Designing a nanobody against an SCP2 domain-containing protein from Actinomycetota

Target sequence: MASVDECRQALHDLAARLDANAETRGKLDLDRTLACRVTDLGTAFHARLTGGRLVDITDGDDPKAKIALTAASDDLIALVTGKLDVTKAVASRQVSIKANPFDLLKLRKLL

Starting nanobody, numbered sequentially along the chain: EVQLVESGGGLVQAGGSLRLSCVASGIIPDDAILAWYRQPPGNERDWVATIFGGLIMDADSVKGRFTVSRDNAKNTLYLQMNSLEPEDTATYYCWDADRKIWGQGTLVTVSS

Modelled complex:
């Protein structure tokens, strides 16, 4: 079980990695609000995914987010650090995603 | 090239059921992102349901009434439609997001 601070830092580390690779992923035409819900901690984060970048990471839920990801703390960290494949995580129900299929395709490419 | 062909549409009374099929002409990977959309007369295509590996998602408008499933041995995507309403009248399309291909569509008409 990871802490809230560890989850927050993992999200900021992901944002930094996406910023470093923005030119490579700059063809992803996606501008969406995102919520990330951490089941075992009872907390959430929200952010904006735009131009292949993750920005405005903020504590708290966004119930109107167009993309919602739900996972336990350890699974969230494994997913965003690239240690857990998103397709396998979904198949094993370690991660739940709410997104339309166009957005889901683009999310799969980012993770 | 892979093609998608929908079938199973037709005229049905409100409260009735239909099962739509979408057959692919080639192998679609087990982890493909596949979806059903529908286009009501005079309107844009609306998302209905998605299957992606073990994940199934559906639109709120069809929740609890429609079920998407897949038979990988037959290269077929299904949409089971129960408790049909006149508002479900539309042309239904299957969509392969990875290959960016649509089927031709199958018309569902629900009479009151």
């Amino acid at each position: 079980m990871a802490s809230v601070d560890e989850c927050r830092q993992a999200l900021h580390d992901l944002a930094a990695r996406l910023d470093a690779n923005a030119e490579t992923r700059g063809k992803l035409d996606l501008d969406r609000t995102l919520a990330c819900r951490v089941t075992d901690l009872g907390t959430a984060f929200h952010a904006r995914l735009t131009g292949g970048r993750l920005v405005d990471i903020t504590d708290g839920d966004d119930p109107k987010a167009k993309i919602a990801l739900t996972a336990a703390s350890d699974d969230l960290i494994a997913l965003v650090t690239g240690k857990l494949d998103v397709t396998k995580a979904v198949a094993s129900r370690q991660v739940s995603i709410k997104a339309n299929p166009f957005d889901l395709l683009k999310l799969r490419k980012l993770l | 090239e892979v093609q998608l062909v929908e079938s199973g549409g037709g005229l049905v009374q409100a409260g009735g059921s239909l099962r739509l099929s979408c057959v692919a002409s080639g192998i679609i990977p087990d982890d493909a992102i596949l979806a059903w959309y529908r286009q009501p007369p005079g309107n844009e295509r609306d998302w209905v349901a998605t299957i992606f590996g073990g994940l199934i998602m559906d639109a709120d408008s069809v929740k609890g009434r429609f079920t998407v499933s897949r038979d990988n041995a037959k290269n077929t995507l299904y949409l089971q439609m129960n408790s049909l309403e006149p508002e479900d009248t539309a042309t239904y399309y299957c969509w392969d997001a990875d290959r960016k291909i649509w089927g031709q569509g199958t018309l569902v008409t629900v009479s009151s």

All structures and binding outcomes here come from computation, not from experiment.

Trial 1. Problem: What does F52Q/G54V in CDR2 do to the starting nanobody? Solution: The modelled interface deteriorates sharply. F52 lies against target T87, V90, L104 and R108, while G54 only grazes target A91. The variant cannot be placed reliably. Losing an aromatic ring on a largely nonpolar patch may be costly, as may replacing a flexible glycine, but the two effects cannot be separated.

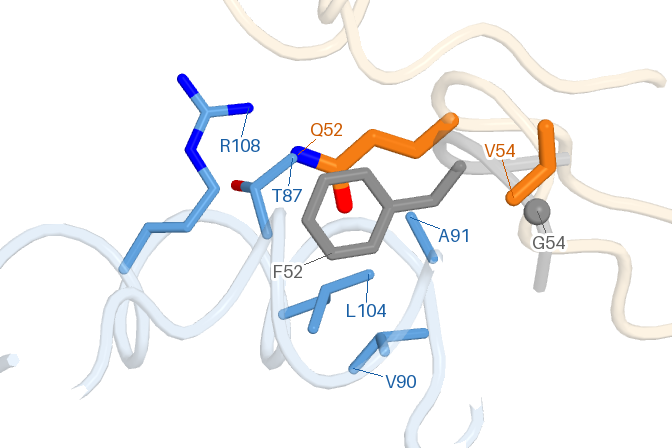
F52Q/G54V near target T87, V90, A91, L104 and R108, with old side chains gray, new ones orange and target residues blue. Only one of the repeated predictions is pictured each time, with dashes for its possible hydrogen bonds; the discussion ignores those that don't recur across predictions.

Trial 2. Problem: How does the starting design respond to I33E in CDR1? Solution: Its modelled interface deteriorates. I33 rests on target P101, L104, L105 and R108, and with glutamate no dependable binding position emerges. This design probably relies on that nonpolar packing.

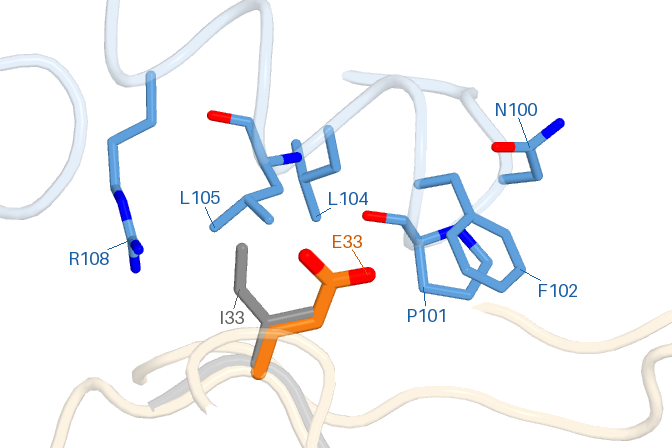
I33E laid onto the earlier design's pose, near target P101, L104, L105 and R108.

Trial 3. Problem: Can methionine stand in for phenylalanine, as in F52M? Solution: The modelled interface deteriorates, and the binder's placement becomes uncertain. Methionine is hydrophobic but narrow and flexible, which suggests that the patch formed by target T87, V90, L104 and R108 favors a broad, rigid ring.

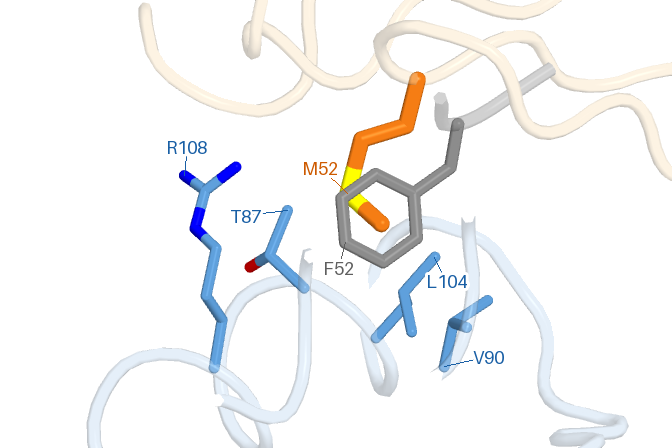
F52M beside target T87, V90, L104 and R108.

Trial 4. Problem: What follows from F52W/M57N, both in CDR2? Solution: The modelled interface improves, and this variant becomes the current lead. W52 keeps the phenylalanine's contacts and also reaches target V86. N57 lies against target K98, as methionine did, and adds hydrogen bonds to the backbone of target I97 and A99. A larger ring and an amide paired with a strand edge are both plausible gains, though neither is tested alone.

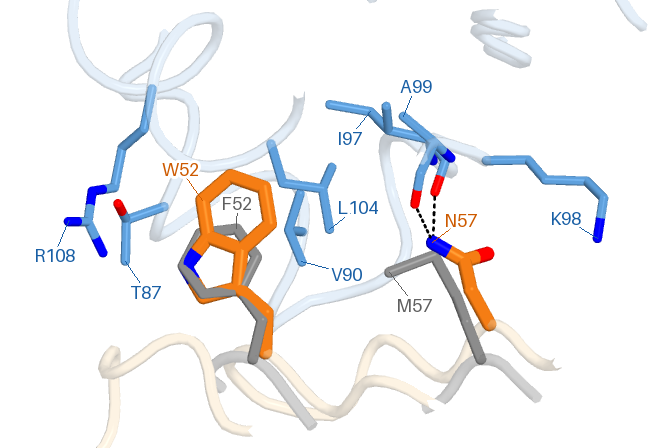
F52W/M57N with target T87, V90, I97, K98, A99, L104 and R108.

Trial 5. Problem: What does the charge reversal K100E in CDR3 do to the current lead? Solution: The modelled interface is essentially unchanged, so the lead stays. Neither lysine nor glutamate holds a steady contact with the target. Binder D31 loses its backbone hydrogen bond to target R108, and binder W52 its contact with target V86, at no evident net cost.

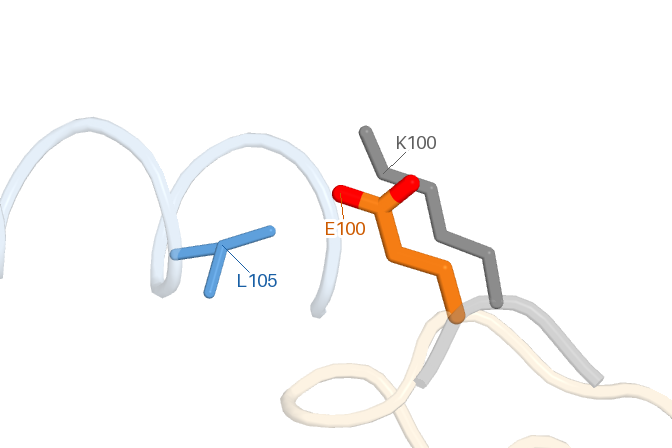
K100E with target L105.

Trial 6. Problem: How does the current lead fare with I33V/W52F, in CDR1 and CDR2? Solution: The modelled interface deteriorates. V33 keeps target P101 and L104 but no longer reaches L105 or R108, and F52 gives up target V86. Binder T50 gains a contact with target P101. Two smaller side chains probably cover the helical surface less well, though each one's share of the loss is unknown.

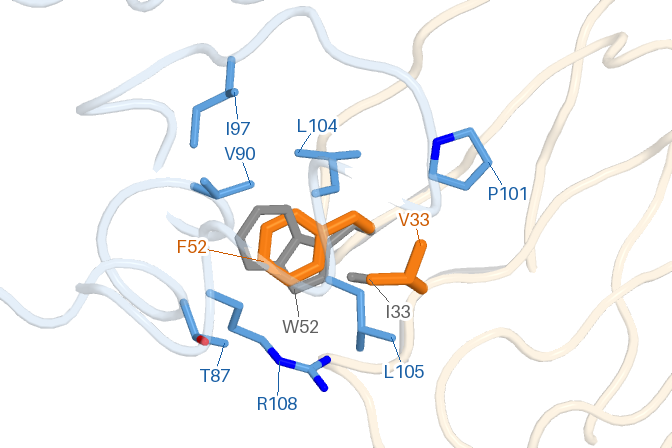
I33V/W52F among target T87, V90, P101, L104, L105 and R108.

Trial 7. Problem: What does I33E do with W52 and N57 in place? Solution: The modelled interface deteriorates. E33 touches target P101 and L104 and forms a salt bridge with R108, but loses L105. Binder D31 also loses its hydrogen bond to target R108, while binder T50 gains target P101. In this design, the new charge pair apparently does not repay what is lost.

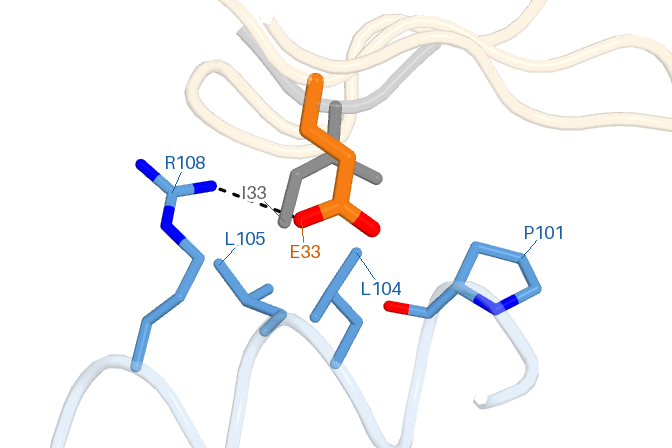
I33E beside target P101, L104, L105 and R108.

Trial 8. Problem: What comes of adding a methyl group to CDR2 with G54A? Solution: The modelled interface holds level, and the change is not kept. Glycine only brushes target R93, whereas alanine rests on target A91. This small contact at the rim seems to count for little.

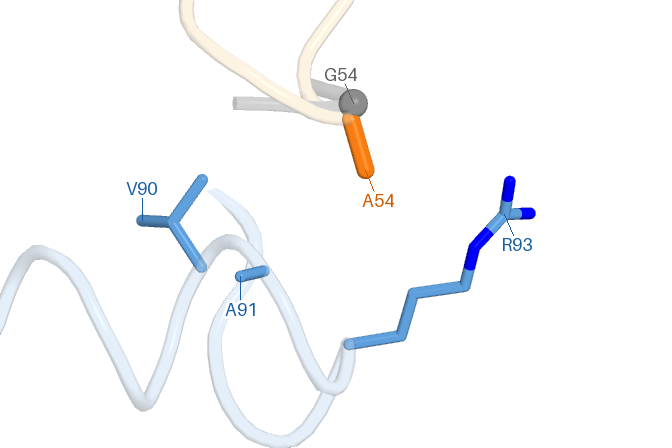
G54A near target V90, A91 and R93.

Trial 9. Problem: What is the effect of D98Y in CDR3? Solution: A large deterioration of the modelled interface follows. Binder D98 forms a salt bridge with target R108, and the tyrosine variant has no trustworthy placement. Tyrosine lacks the negative charge, so the lost pairing is a likely cause.

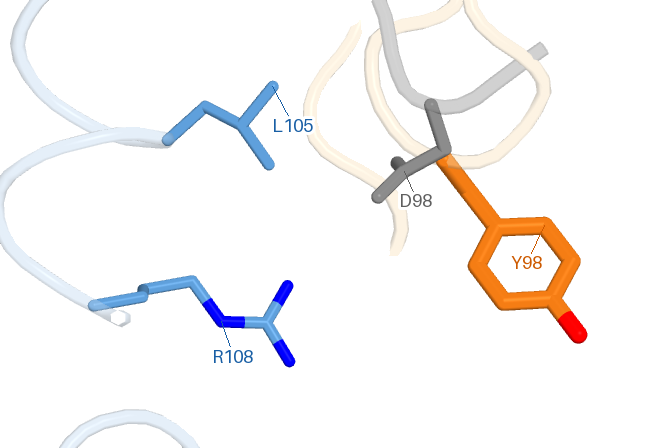
D98Y near target L105 and R108.

Trial 10. Problem: How do two leucines in CDR2, G53L/N57L, affect the current lead? Solution: The modelled interface stays about the same, and the pair is not adopted. L53 reaches target T87 and A91, where glycine made no lasting contact. L57 lies on target I97 and K98 but cannot make asparagine's hydrogen bonds, and binder W52 loses target V86. Gains and losses may be cancelling.

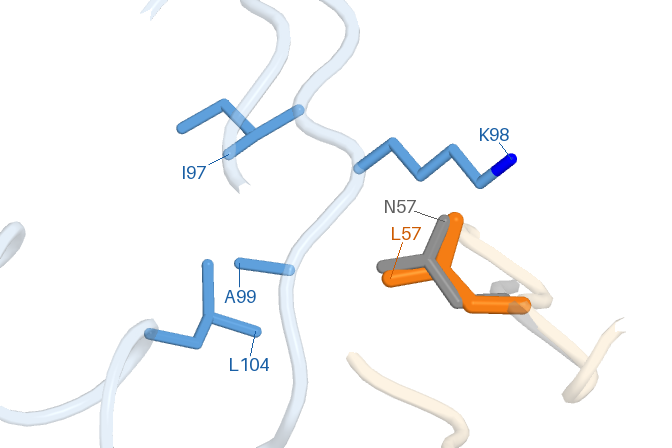
N57L beside target I97, K98, A99 and L104.

Trial 11. Problem: Does D58Y, in CDR2, make a difference? Solution: The modelled interface hardly shifts, so the current lead stands. Binder D58 only skims target K98, and tyrosine finds no stable partner. The position appears too peripheral for a ring to help.

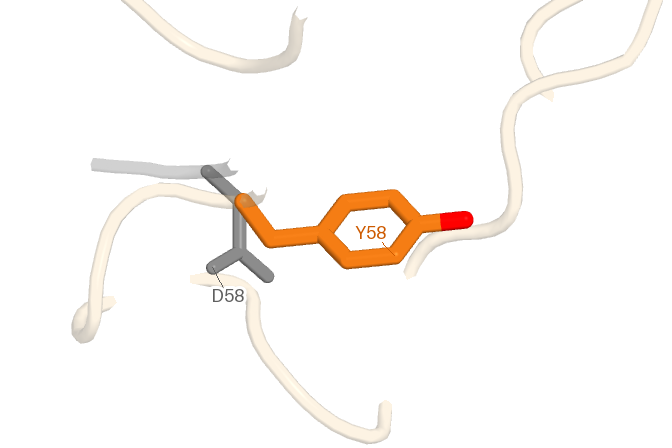
D58Y, with no target residue close enough to be drawn.

Trial 12. Problem: What happens with T50L in CDR2? Solution: The modelled interface improves greatly, and L50 joins the current lead. Threonine only just reaches target P101 and L104; leucine sits against both and against N100. Framework W47 of the binder also gains target N100. The longer, nonpolar side chain probably fills a gap in the middle of the interface. That seems to outweigh the loss of binder I33's contact with target P101 and binder D31's hydrogen bond to target R108.

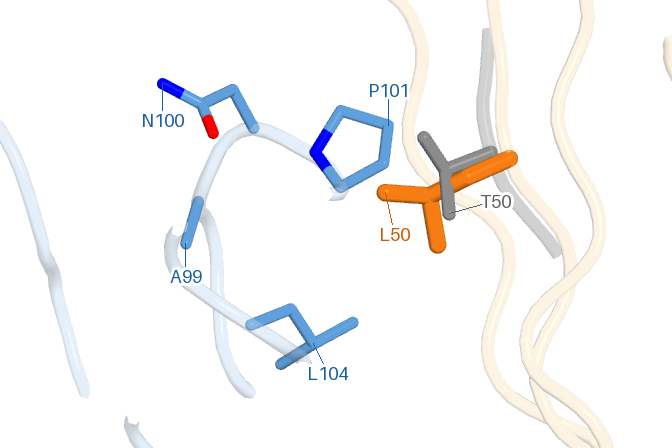
T50L with target A99, N100, P101 and L104.

Trial 13. Problem: What does G54A do now that L50 is present? Solution: It leaves the modelled interface much as it was and is set aside. Alanine rests on target R93, which glycine only grazes. Here too, an extra methyl group at the rim brings no clear benefit.

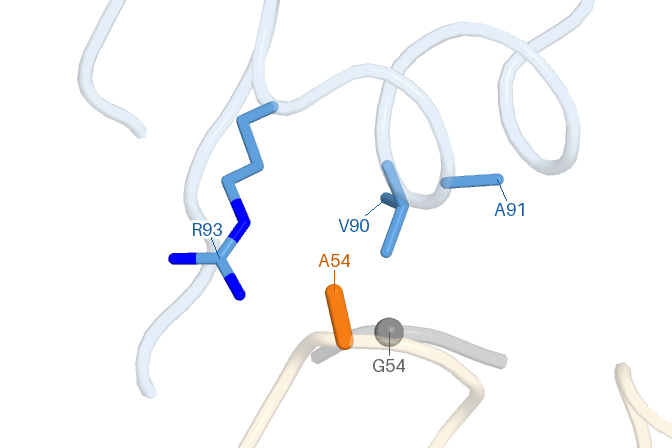
G54A beside target V90, A91 and R93.

Trial 14. Problem: How does the current lead take D98P in CDR3? Solution: The modelled interface deteriorates. Proline gives up the salt bridge to target R108 and makes no steady contact of its own, although binder W102 now meets target F102. Proline may also constrain the loop, but the missing charge is what it shares with tyrosine.

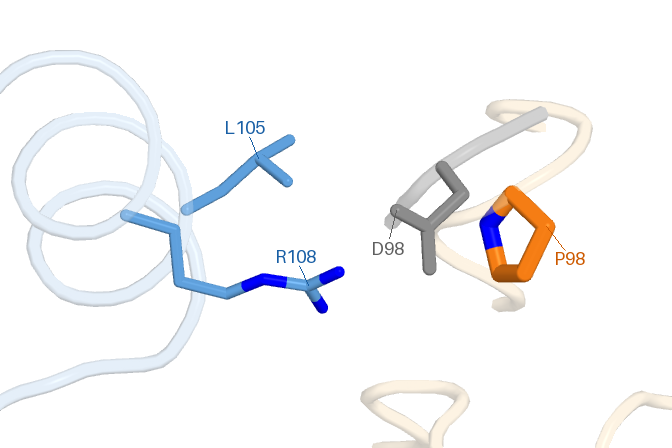
D98P near target L105 and R108.

Trial 15. Problem: What does K100E do in the design carrying L50? Solution: No real change appears in the modelled interface, and lysine stays. In this lead, binder K100 sits near the like charge of target K109. Glutamate removes that proximity but forms no lasting contact, so any repulsion is probably minor.

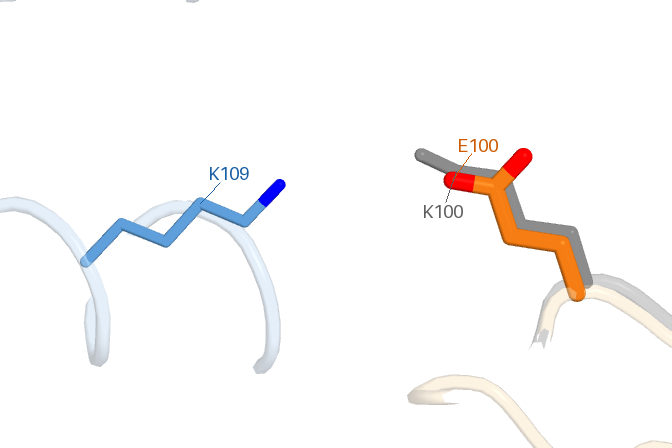
K100E with target K109.

Trial 16. Problem: What results from combining I33E/G54A on the current lead? Solution: The modelled interface is about level, and neither change is retained. Position 33 trades isoleucine's packing on target L105 and R108 for contact with P101 and a salt bridge to R108, while keeping L104. A54 only brushes target V90, A91 and R93. Elsewhere, binder L55 gains target L104 and binder W102 gains target F102. These exchanges appear to balance.

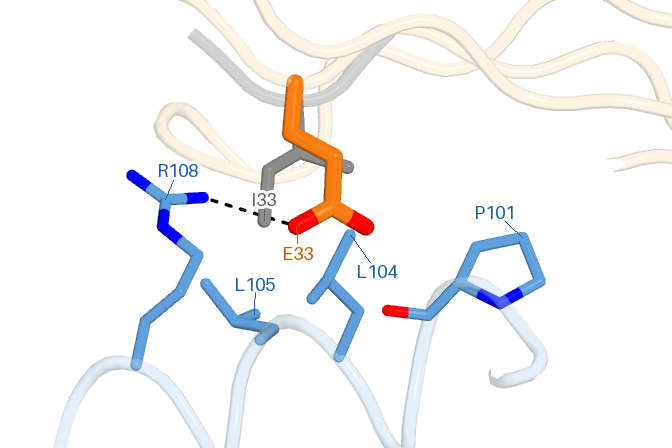
I33E among target P101, L104, L105 and R108.

Trial 17. Problem: And what does I33E do alone on this lead? Solution: The modelled interface holds steady, so I33 remains. E33 again touches target P101 and L104 and pairs with R108, and binder W102 again meets target F102. The same change is harmful in trials 2 and 7. Perhaps L50, by covering target P101 and L104, makes the binder less dependent on isoleucine.

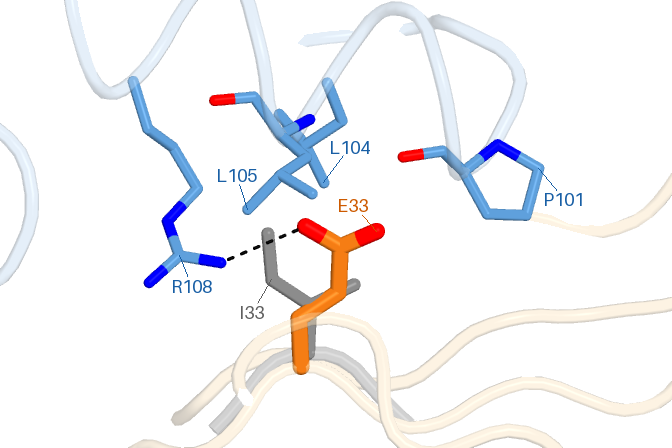
I33E with target P101, L104, L105 and R108.

Trial 18. Problem: How does D98Y fare alongside L50? Solution: The modelled interface deteriorates, though less steeply than in trial 9. Y98 has no stable contact with the target, and binder D31's regained backbone hydrogen bond to target R108 does not make up the loss. Every replacement tried for binder D98 points to the value of its salt bridge.

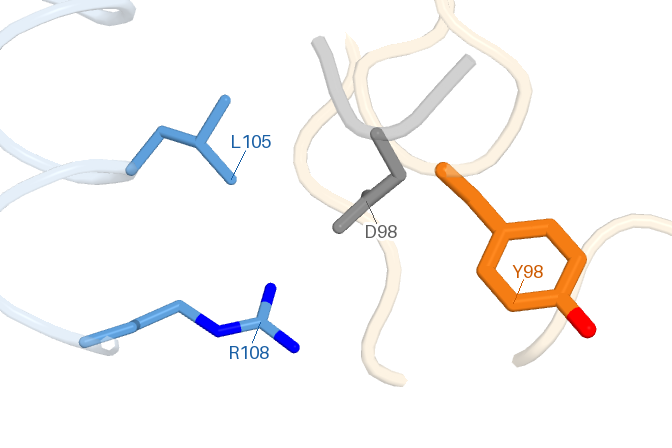
D98Y beside target L105 and R108.

Trial 19. Problem: What does G53L do by itself on the current lead? Solution: The modelled interface improves, and the change is kept. Where glycine had no lasting contact, L53 lies on target T87 and A91 and makes a backbone hydrogen bond to R93. Binder D31 loses target T87 but recovers its hydrogen bond to target R108. Leucine probably extends the packing along the helix. N57L may have masked this benefit in trial 10, although that design also lacked L50.

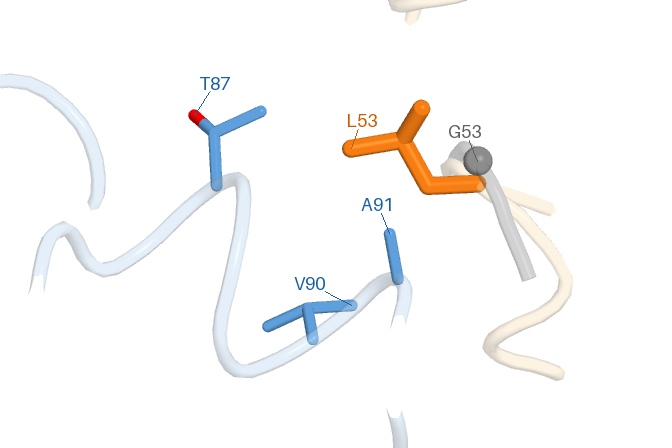
G53L beside target T87, V90 and A91.

The best design overall carries T50L/F52W/G53L/M57N, all in CDR2. Its interface is confidently modelled and is predicted to be far better than the starting one.

Final sequence: EVQLVESGGGLVQAGGSLRLSCVASGIIPDDAILAWYRQPPGNERDWVALIWLGLINDADSVKGRFTVSRDNAKNTLYLQMNSLEPEDTATYYCWDADRKIWGQGTLVTVSS

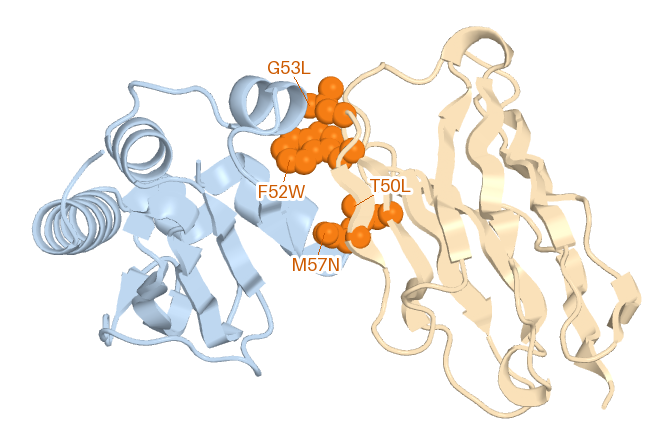
The whole final complex, with the target pale blue, the binder pale orange and the side chains that differ from the start as orange spheres.

For this target, the predictions favor close hydrophobic coverage of two helical patches. Around target P101, F102 and L104, the largest gain comes from leucine at binder position 50. Binder A35, Y37, W47 and W95 also pack here, though none is varied. On the neighbouring patch of target T87, V90 and A91, the models favor a large aromatic ring at binder position 52 and leucine at 53, with the unvaried L55 spanning target V90 and I97. Isoleucine at binder position 33 suits target L104 and L105; glutamate there is tolerated only once L50 is present, and adds no net benefit.

Polar contacts flank this core. The predictions favor aspartate at binder position 98, paired with target R108. Asparagine at 57 bonds to the backbone of target I97 and A99, although its separate contribution is uncertain. The models argue against giving up the ring at binder position 52, losing the charge at 98, or shrinking 33 and 52 together. G54A, D58Y and K100E, at the binder's edges, offer little predicted gain.